An antibody Fv and its mutants against yeast dethiobiotin synthetase

The starting design was an antibody Fv whose three heavy-chain CDR loops gathered around a surface loop of yeast dethiobiotin synthetase (UniProt P53630). Nothing here was measured; every structure and outcome is a computed prediction. Residues are numbered sequentially along each chain, not by an antibody scheme.

Target sequence: MNSKSQQQEQQPIVFVTGTDTDVGKTFVSTLLVHKWKAAYWKPVQTGIESDQGDSETLKNFKIAASTWQPPIFTPTYALQKPLSPLQAMEYEPNVDIRLLDFVVPEEWSAENPLVVEGAGGVCVPITRKLEITTDLIKHLIETSGHPVYVVVVARSGLGTLNHTLLTWNHLCDNGLRSHLFGVILNGEPNEGNVQALKKFGVNIMAQVAQCTTAHDQDMELHELPSVESLMTQQDVE

Starting design: VH: EVQLVQSGAEVKKPGESLKISCKGSGYSFTSYWIGWVRQMPGKGLEWMGIIFPGDDITKYSPSFQGQVTISADKSISTAYLQWSSLKASDTAMYYCARLGRYDDWLFDYWGQGTLVTVSS VL: QSVLTQPPSVSGAPGQRVTISCTGSSSNIGAGWDVFWYQQLPGTAPKLLIYGNSNRPSGVPDRFSGSKSGTSASLAITGLQSEDEADYYCQSYDNYLSGSVFGGGTKLTVL

Structure prediction before any mutation:
Amino acid sequence: MNSKSQQQEQQPIVFVTGTDTDVGKTFVSTLLVHKWKAAYWKPVQTGIESDQGDSETLKNFKIAASTWQPPIFTPTYALQKPLSPLQAMEYEPNVDIRLLDFVVPEEWSAENPLVVEGAGGVCVPITRKLEITTDLIKHLIETSGHPVYVVVVARSGLGTLNHTLLTWNHLCDNGLRSHLFGVILNGEPNEGNVQALKKFGVNIMAQVAQCTTAHDQDMELHELPSVESLMTQQDVE
Amino acid sequence: EVQLVQSGAEVKKPGESLKISCKGSGYSFTSYWIGWVRQMPGKGLEWMGIIFPGDDITKYSPSFQGQVTISADKSISTAYLQWSSLKASDTAMYYCARLGRYDDWLFDYWGQGTLVTVSS
Amino acid sequence: QSVLTQPPSVSGAPGQRVTISCTGSSSNIGAGWDVFWYQQLPGTAPKLLIYGNSNRPSGVPDRFSGSKSGTSASLAITGLQSEDEADYYCQSYDNYLSGSVFGGGTKLTVL
Repeated sequence: MNSKSQQQEQQPIVFVTGTDTDVGKTFVSTLLVHKWKAAYWKPVQTGIESDQGDSETLKNFKIAASTWQPPIFTPTYALQKPLSPLQAMEYEPNVDIRLLDFVVPEEWSAENPLVVEGAGGVCVPITRKLEITTDLIKHLIETSGHPVYVVVVARSGLGTLNHTLLTWNHLCDNGLRSHLFGVILNGEPNEGNVQALKKFGVNIMAQVAQCTTAHDQDMELHELPSVESLMTQQDVE
Repeated sequence: EVQLVQSGAEVKKPGESLKISCKGSGYSFTSYWIGWVRQMPGKGLEWMGIIFPGDDITKYSPSFQGQVTISADKSISTAYLQWSSLKASDTAMYYCARLGRYDDWLFDYWGQGTLVTVSS
Repeated sequence: QSVLTQPPSVSGAPGQRVTISCTGSSSNIGAGWDVFWYQQLPGTAPKLLIYGNSNRPSGVPDRFSGSKSGTSASLAITGLQSEDEADYYCQSYDNYLSGSVFGGGTKLTVL
């Protein structure tokens, strides 16, 4: 049973989803993992016939001031074709993805947060029962025994108002508003888009730009909020 | 078992070049930082620099930047410390050490040391 | 002068308790950086003794303990044995130096 002082927030699971494929979920996940000293888990990886996968990309990331390296857990499912998990299973008929198979890795010590990176956007179909990424998030909320929060990654440029609002409203309509940490915009800074999204009540956590130098990466980390401050914001309405 | 085995003692004259080695075994050599630490006779420990053999990214202590070269050959799981022109003040014991993955700057396993003597 | 200050020597009789201090500043221990401790027996390489301020690696006896408070850290050794006679170094990271720093070392003599 819960002890409030000892339970003053078990280490959270933070699910990173996006407004679309290729919005920078892996880059943002990498920044959050290093900012929070978190573990990383990509539950479903597709496209392994042609790509080493998001876990390997995150493994190779370096921070100027740090020699720490994240715990990285094996995907529960790894599929060959670069398609949604549902479609990729058509090419591997012996694979049958079930939400119950997504168990938080036992190797996770829970001394630090766990960052979980989703496949594609919030409506990407995962199982043959047409369960989507949103259903996976709900499954982790119901079964993990940890607080679960959601971060949405969106492009900062053209079209992002529409895509971000659709994604945000979908999550809210699915009862996930109290789990949403906010949106991280990835790309060239655009104050107009930031202010417009804020007027709709979207919480903008940060504006980041993908970069290749260790110094610029250190600066991006300094601008990200701590997981503790985000959890406090959720407690204060 | 994690082991770091260093090359043998060296006796050199000022102005000579030198390259000493550290061979790692019992772990994934390309997945851990390796560092070099100097101990002058009767003195304490000083970190010199570190390298990540997986991508050859290096970091040097300001006191040693430009004074030494740190490199690695991942095909033989070996890190190197190199001087282009030794000085008598380079006389010291030199240790290699592996950095732990889950603690910043933790030197978790150490080599046996290489004594370098530079005298005229 | 070392950024992390340790007493040059300490001594104790067999079976007694000694402590070794490691005094830093707001740019290292006080900035939240962990403290590690290393034991160097005479004529040998350093060996990890304490990591993460207070954790013992496998094989290190529980009579060795570490702690951190404010800008300082401490290594405690209880039940002193003659085999504990060694040099002891603390280590942390310093924000201004942008690098790892070792204390100057403490020679422990068992009387």

The heavy chain met the target loop from Lys62 to Gln69 with aromatic packing and hydrogen bonds to its backbone, and formed salt bridges with target Lys37 and Lys62. Each mutant was built on and compared with the reference, meaning the best design so far, which was initially the starting design.

Heavy-chain Trp33Phe changed a CDR-H1 residue that lay against target Lys62 and Thr67. The mutant ended up with far worse predicted binding. No reliable pose emerged, so the reason can only be inferred: a single ring may not have covered the surface that the indole did.

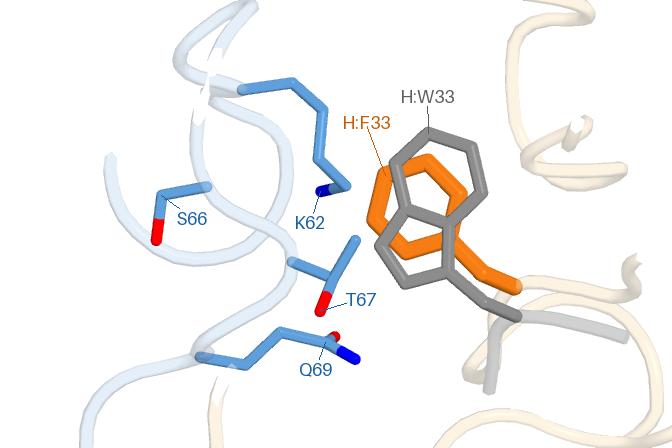
Heavy-chain Trp33Phe, with the old side chain in gray, the new one in orange, and target Lys62, Ser66, Thr67 and Gln69 in blue. Here and below, any dashes link polar atoms that lie close in one sampled model; a bond that most other predictions lack is treated as absent in the text.

Heavy-chain Trp33Thr/Asp55Thr replaced the same tryptophan along with the CDR-H2 aspartate that paired with target Lys62. Predicted binding was greatly reduced, and the Fv could not be placed with confidence. Threonine offers neither a broad ring nor a charge, and either loss could have been responsible.

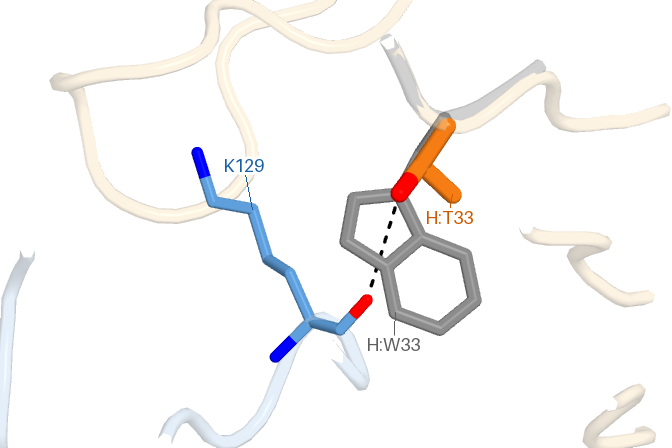
Heavy-chain Trp33Thr with target Lys129, the reference overlaid on the mutant's pose.

Heavy-chain Trp105Tyr altered a CDR-H3 residue that hydrogen-bonded to the backbone of target Ala65, rested on Thr67 and bonded to that threonine through its own backbone. Computed affinity showed a steep decline from the reference, with no trustworthy pose. Tyrosine can also donate a hydrogen bond, but probably not from the same spot as the indole NH.

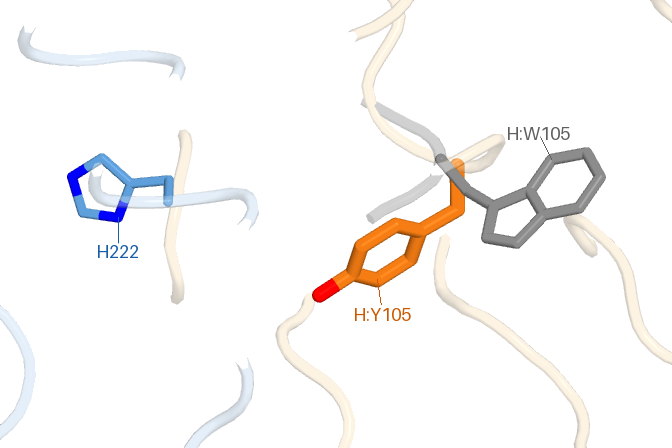
Heavy-chain Trp105Tyr with target His222, the reference overlaid on the mutant's pose.

Heavy-chain Phe52Tyr/Arg101Lys changed two residues that touched target Gln69, the arginine also through a backbone-to-backbone hydrogen bond. Set against the reference, its predicted binding was far superior, and both mutations were carried forward. The pose shifted: Tyr52 stayed on target Gln69, while Lys101 and heavy-chain Tyr102 settled against target Trp68. Heavy-chain Trp33 left target Lys62 for Gln69 and gained a hydrogen bond to the Thr67 backbone. This seating apparently outweighed the loss of the bonds from heavy-chain Ser31 to target Gln69 and from heavy-chain Asp55 to target Lys62, though neither mutation can be credited alone.

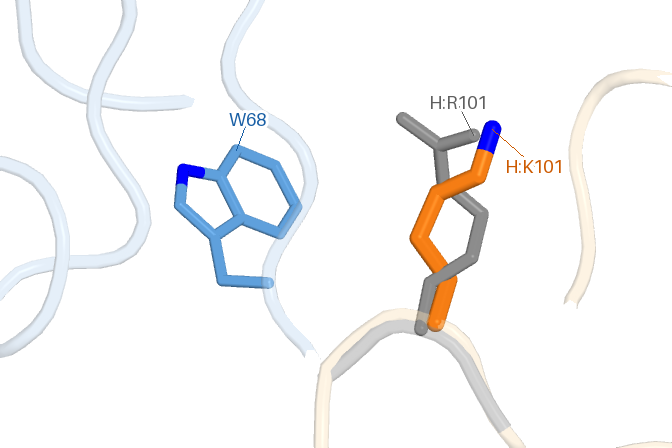
Heavy-chain Arg101Lys with target Trp68, the preceding reference overlaid on the mutant's pose.

In heavy-chain Tyr102Gly/Asp104Lys, the tyrosine had touched target Asn2 and Trp68, and the aspartate had paired with target Lys37 and hydrogen-bonded to Thr67 and Trp68. Modelled affinity decreased sharply, and the pose was uncertain. Glycine removed a packing surface, while lysine brought a positive charge to a site facing target Lys37; both plausibly hurt.

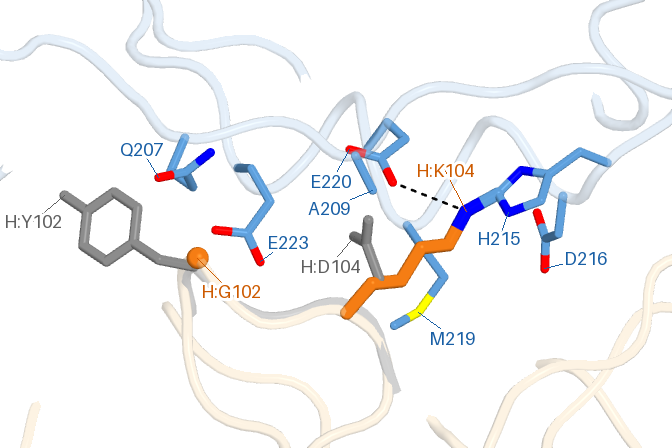
Heavy-chain Tyr102Gly/Asp104Lys with target residues including His215, Asp216, Met219 and Glu220, the reference overlaid on the mutant's pose.

Heavy-chain Ile57Glu/Tyr102Trp replaced an isoleucine that only grazed target Lys62 and Gln69, together with the tyrosine on target Asn2 and Trp68. With these mutations, the reference was predicted to be outperformed, and both were kept. Glu57 formed a salt bridge with target Lys62 and a hydrogen bond with Gln69, while Trp102 spread across target Lys37, Trp68, Glu111 and Asn112. The complementary charge, the larger ring or both may have supplied the gain.

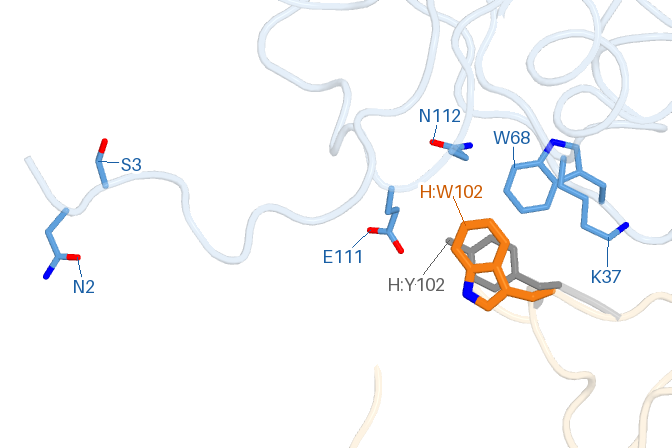
Heavy-chain Tyr102Trp with target Asn2, Ser3, Lys37, Trp68, Glu111 and Asn112.

Heavy-chain Lys59His/Leu99Ala changed a lysine that hydrogen-bonded to the backbone of target Ser66 and a leucine that leaned on Thr67. The Fv was predicted to end up binding far worse, and no dependable pose was found. Histidine may have been too short to reach the backbone, and alanine may have left a gap beside the threonine.

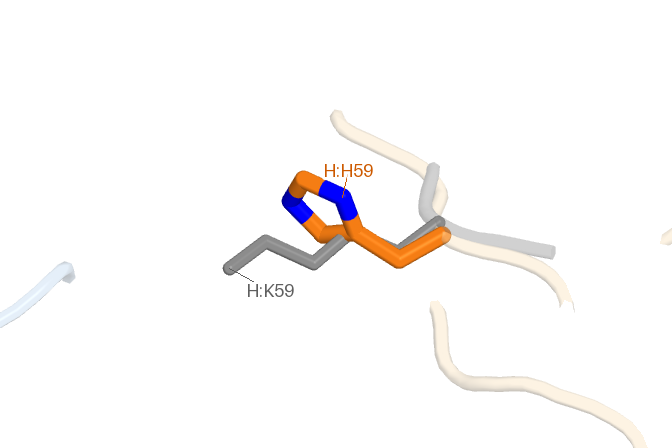
Heavy-chain Lys59His, the reference overlaid on the mutant's pose.

Heavy-chain Trp33Tyr replaced the indole that now lay on target Thr67 and Gln69 and hydrogen-bonded to the Thr67 backbone. Binding was greatly reduced in the prediction. Tyr33 kept only the packing against Thr67, and the pose shifted. Heavy-chain Ser31 and Tyr52 gained hydrogen bonds to target Gln69, and heavy-chain Asp55 paired with target Lys62, but heavy-chain Glu57 and Lys59 lost their hydrogen bonds to the loop. Together with the phenylalanine result, this suggested that the position needed the indole itself, beyond mere aromaticity.

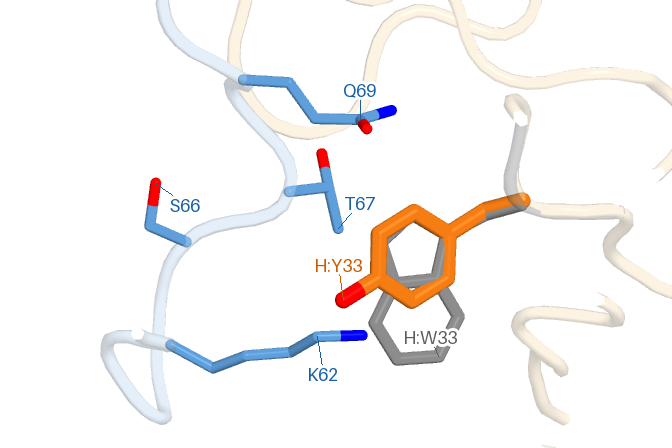
Heavy-chain Trp33Tyr with target Lys62, Ser66, Thr67 and Gln69, the reference overlaid on the mutant's pose.

Heavy-chain Lys59His/Lys101Met exchanged the lysines that met the target's Ser66 backbone and Trp68, respectively. Expected affinity fell far below that of the reference, and the placement was too uncertain to read contacts from. Both mutants containing His59 had fared badly, which cast suspicion on it, but it was never tested alone, and losing the charge of Lys101 could also have mattered.

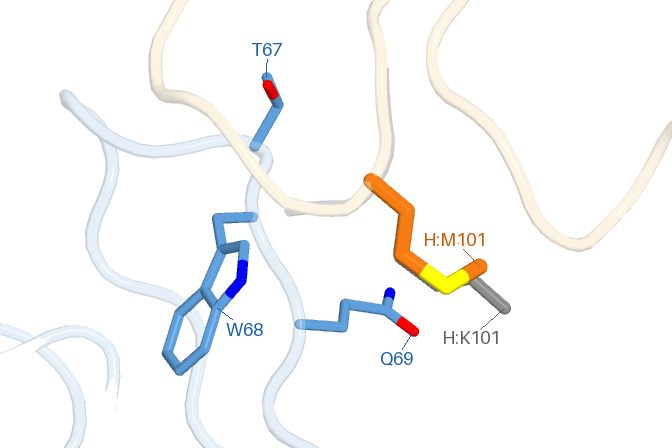
Heavy-chain Lys101Met with target Thr67, Trp68 and Gln69, the reference overlaid on the mutant's pose.

Heavy-chain Trp105Ile replaced a tryptophan that still rested on target Thr67 and now hydrogen-bonded to the Ala64 backbone. Compared with the reference, its modelled binding was far inferior, without a reliable pose. Since neither isoleucine nor tyrosine could stand in, the site probably relied on both the indole's broad face and the placement of its NH.

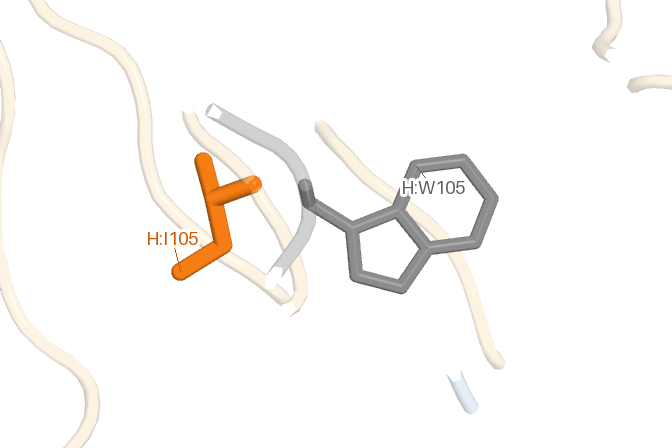
Heavy-chain Trp105Ile, the reference overlaid on the mutant's pose.

Heavy-chain Lys59Arg/light-chain Asn95Ser changed the lysine bonded to the target's Ser66 backbone and a CDR-L3 asparagine on a target helix, where it touched His215 and Met219 and bonded to His215 through its own backbone. Predicted affinity increased, and this mutant became the reference. Arg59 hydrogen-bonded to the backbones of both target Ala64 and Ser66, as its long, branched donor group allows. Ser95 hydrogen-bonded to target His215 and touched Asp218, and heavy-chain Asp104 picked up a bond to the target's Trp68 backbone. The added backbone bonds were a likely reason, although the two mutations were not separated.

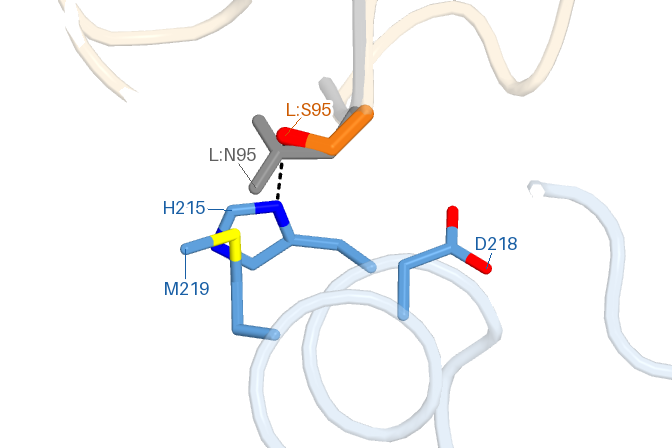
Light-chain Asn95Ser with target His215, Asp218 and Met219.

Heavy-chain Trp102Gln/Asp104Thr replaced the ring covering target Asn2, Lys37, Trp68, Glu111 and Asn112, and the aspartate engaging Lys37 and the stretch from Ala65 to Trp68. This left a far worse predicted binder. Both new residues merely brushed the target, and heavy-chain Trp33, Leu99 and Lys101 lost packing against target Gln69, Thr67 and Trp68, respectively. The original pair seemed to hold its neighbors against the loop as well.

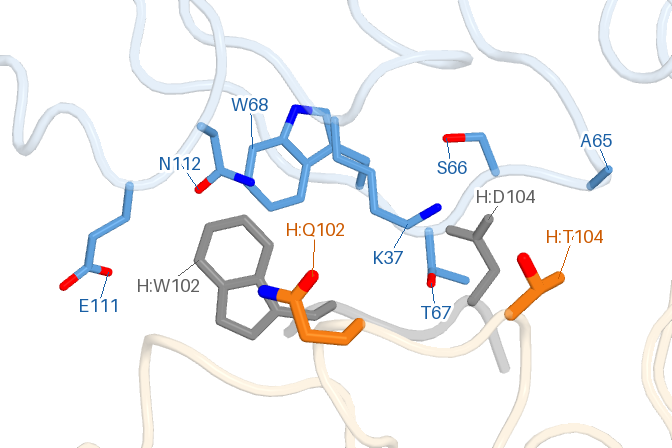
Heavy-chain Trp102Gln/Asp104Thr with target Lys37, Ala65 through Trp68, Glu111 and Asn112.

Heavy-chain Tyr52Asn/light-chain Ser95Tyr changed the tyrosine on target Gln69 and the serine at target His215 and Asp218. Predicted binding was essentially unchanged, and the reference stayed. Asn52 hydrogen-bonded to target Gln69, and Tyr95 extended its packing to target Met219. Gains elsewhere, including a salt bridge from heavy-chain Asp55 to target Lys62, may have been offset by hydrogen bonds lost from heavy-chain Glu57 and Asp104.

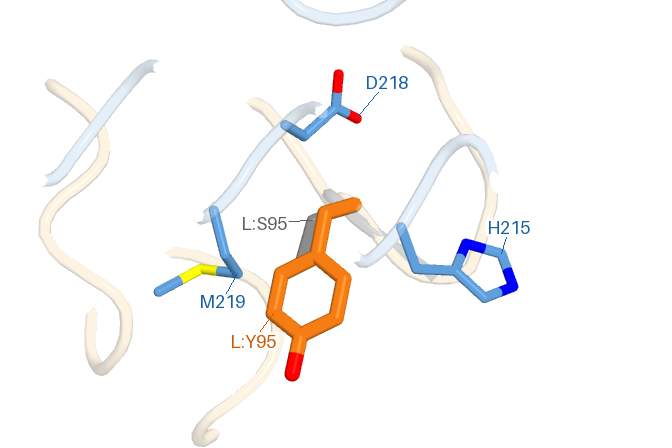
Light-chain Ser95Tyr with target His215, Asp218 and Met219.

Heavy-chain Leu106Met/light-chain Tyr96Leu altered a leucine that scarcely reached target Met1 and a tyrosine lying against target His215. Computed affinity showed no real departure from the reference, and neither mutation was kept. Met106 only skimmed target Asn2, and Leu96 preserved the His215 contact. Heavy-chain Asp103 gained a salt bridge with target Lys4, while some packing was lost, including that of heavy-chain Trp102 on target Lys37, so the changes plausibly balanced.

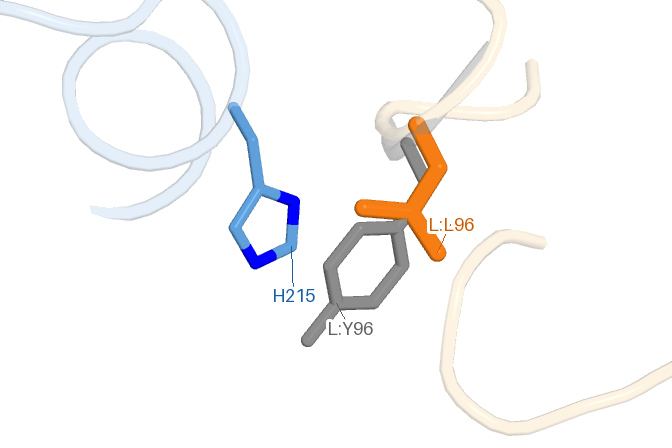
Light-chain Tyr96Leu with target His215.

The best design overall carried heavy-chain Phe52Tyr/Ile57Glu/Lys59Arg/Arg101Lys/Tyr102Trp and light-chain Asn95Ser. It was predicted to bind far better than the starting design, with a confidently modelled interface.

Final design: VH: EVQLVQSGAEVKKPGESLKISCKGSGYSFTSYWIGWVRQMPGKGLEWMGIIYPGDDETRYSPSFQGQVTISADKSISTAYLQWSSLKASDTAMYYCARLGKWDDWLFDYWGQGTLVTVSS VL: QSVLTQPPSVSGAPGQRVTISCTGSSSNIGAGWDVFWYQQLPGTAPKLLIYGNSNRPSGVPDRFSGSKSGTSASLAITGLQSEDEADYYCQSYDSYLSGSVFGGGTKLTVL

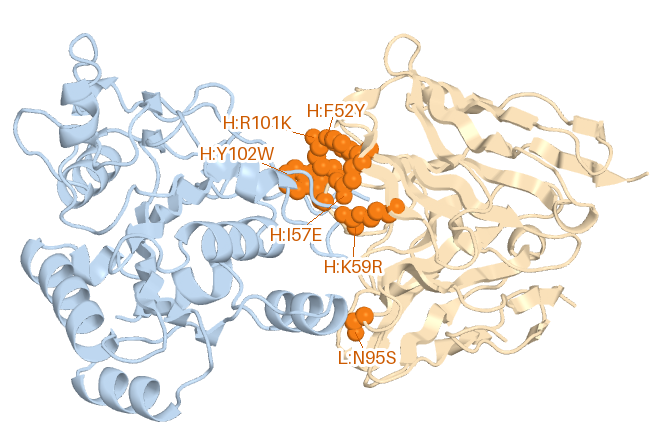
The final complex, with the target in pale blue, the Fv in pale orange, and side chains that differ from the start as orange spheres.

The predictions favored a binder that gripped the target's Lys62 to Gln69 loop by its backbone as well as its side chains. The clearest preferences were for tryptophan at heavy-chain positions 33 and 105, each packing against target Thr67 and donating a hydrogen bond to the loop's backbone. Paired mutations pointed, less directly, to further heavy-chain preferences: acidic residues at 57 and 104 opposite target Lys62 and Lys37, a long donor such as arginine at 59, leucine at 99 beside target Thr67, and lysine at 101 with a large ring at 102 around target Trp68.

Heavy-chain positions 52 and 106 appeared more tolerant, as did light-chain positions 95 and 96 near target His215. The predictions argued against replacing heavy-chain Trp33 or Trp105, even with another aromatic residue, against shortening the side chains that reached the loop from heavy-chain positions 59 and 99, and against giving up the ring at heavy-chain 102 together with the negative charge at 104.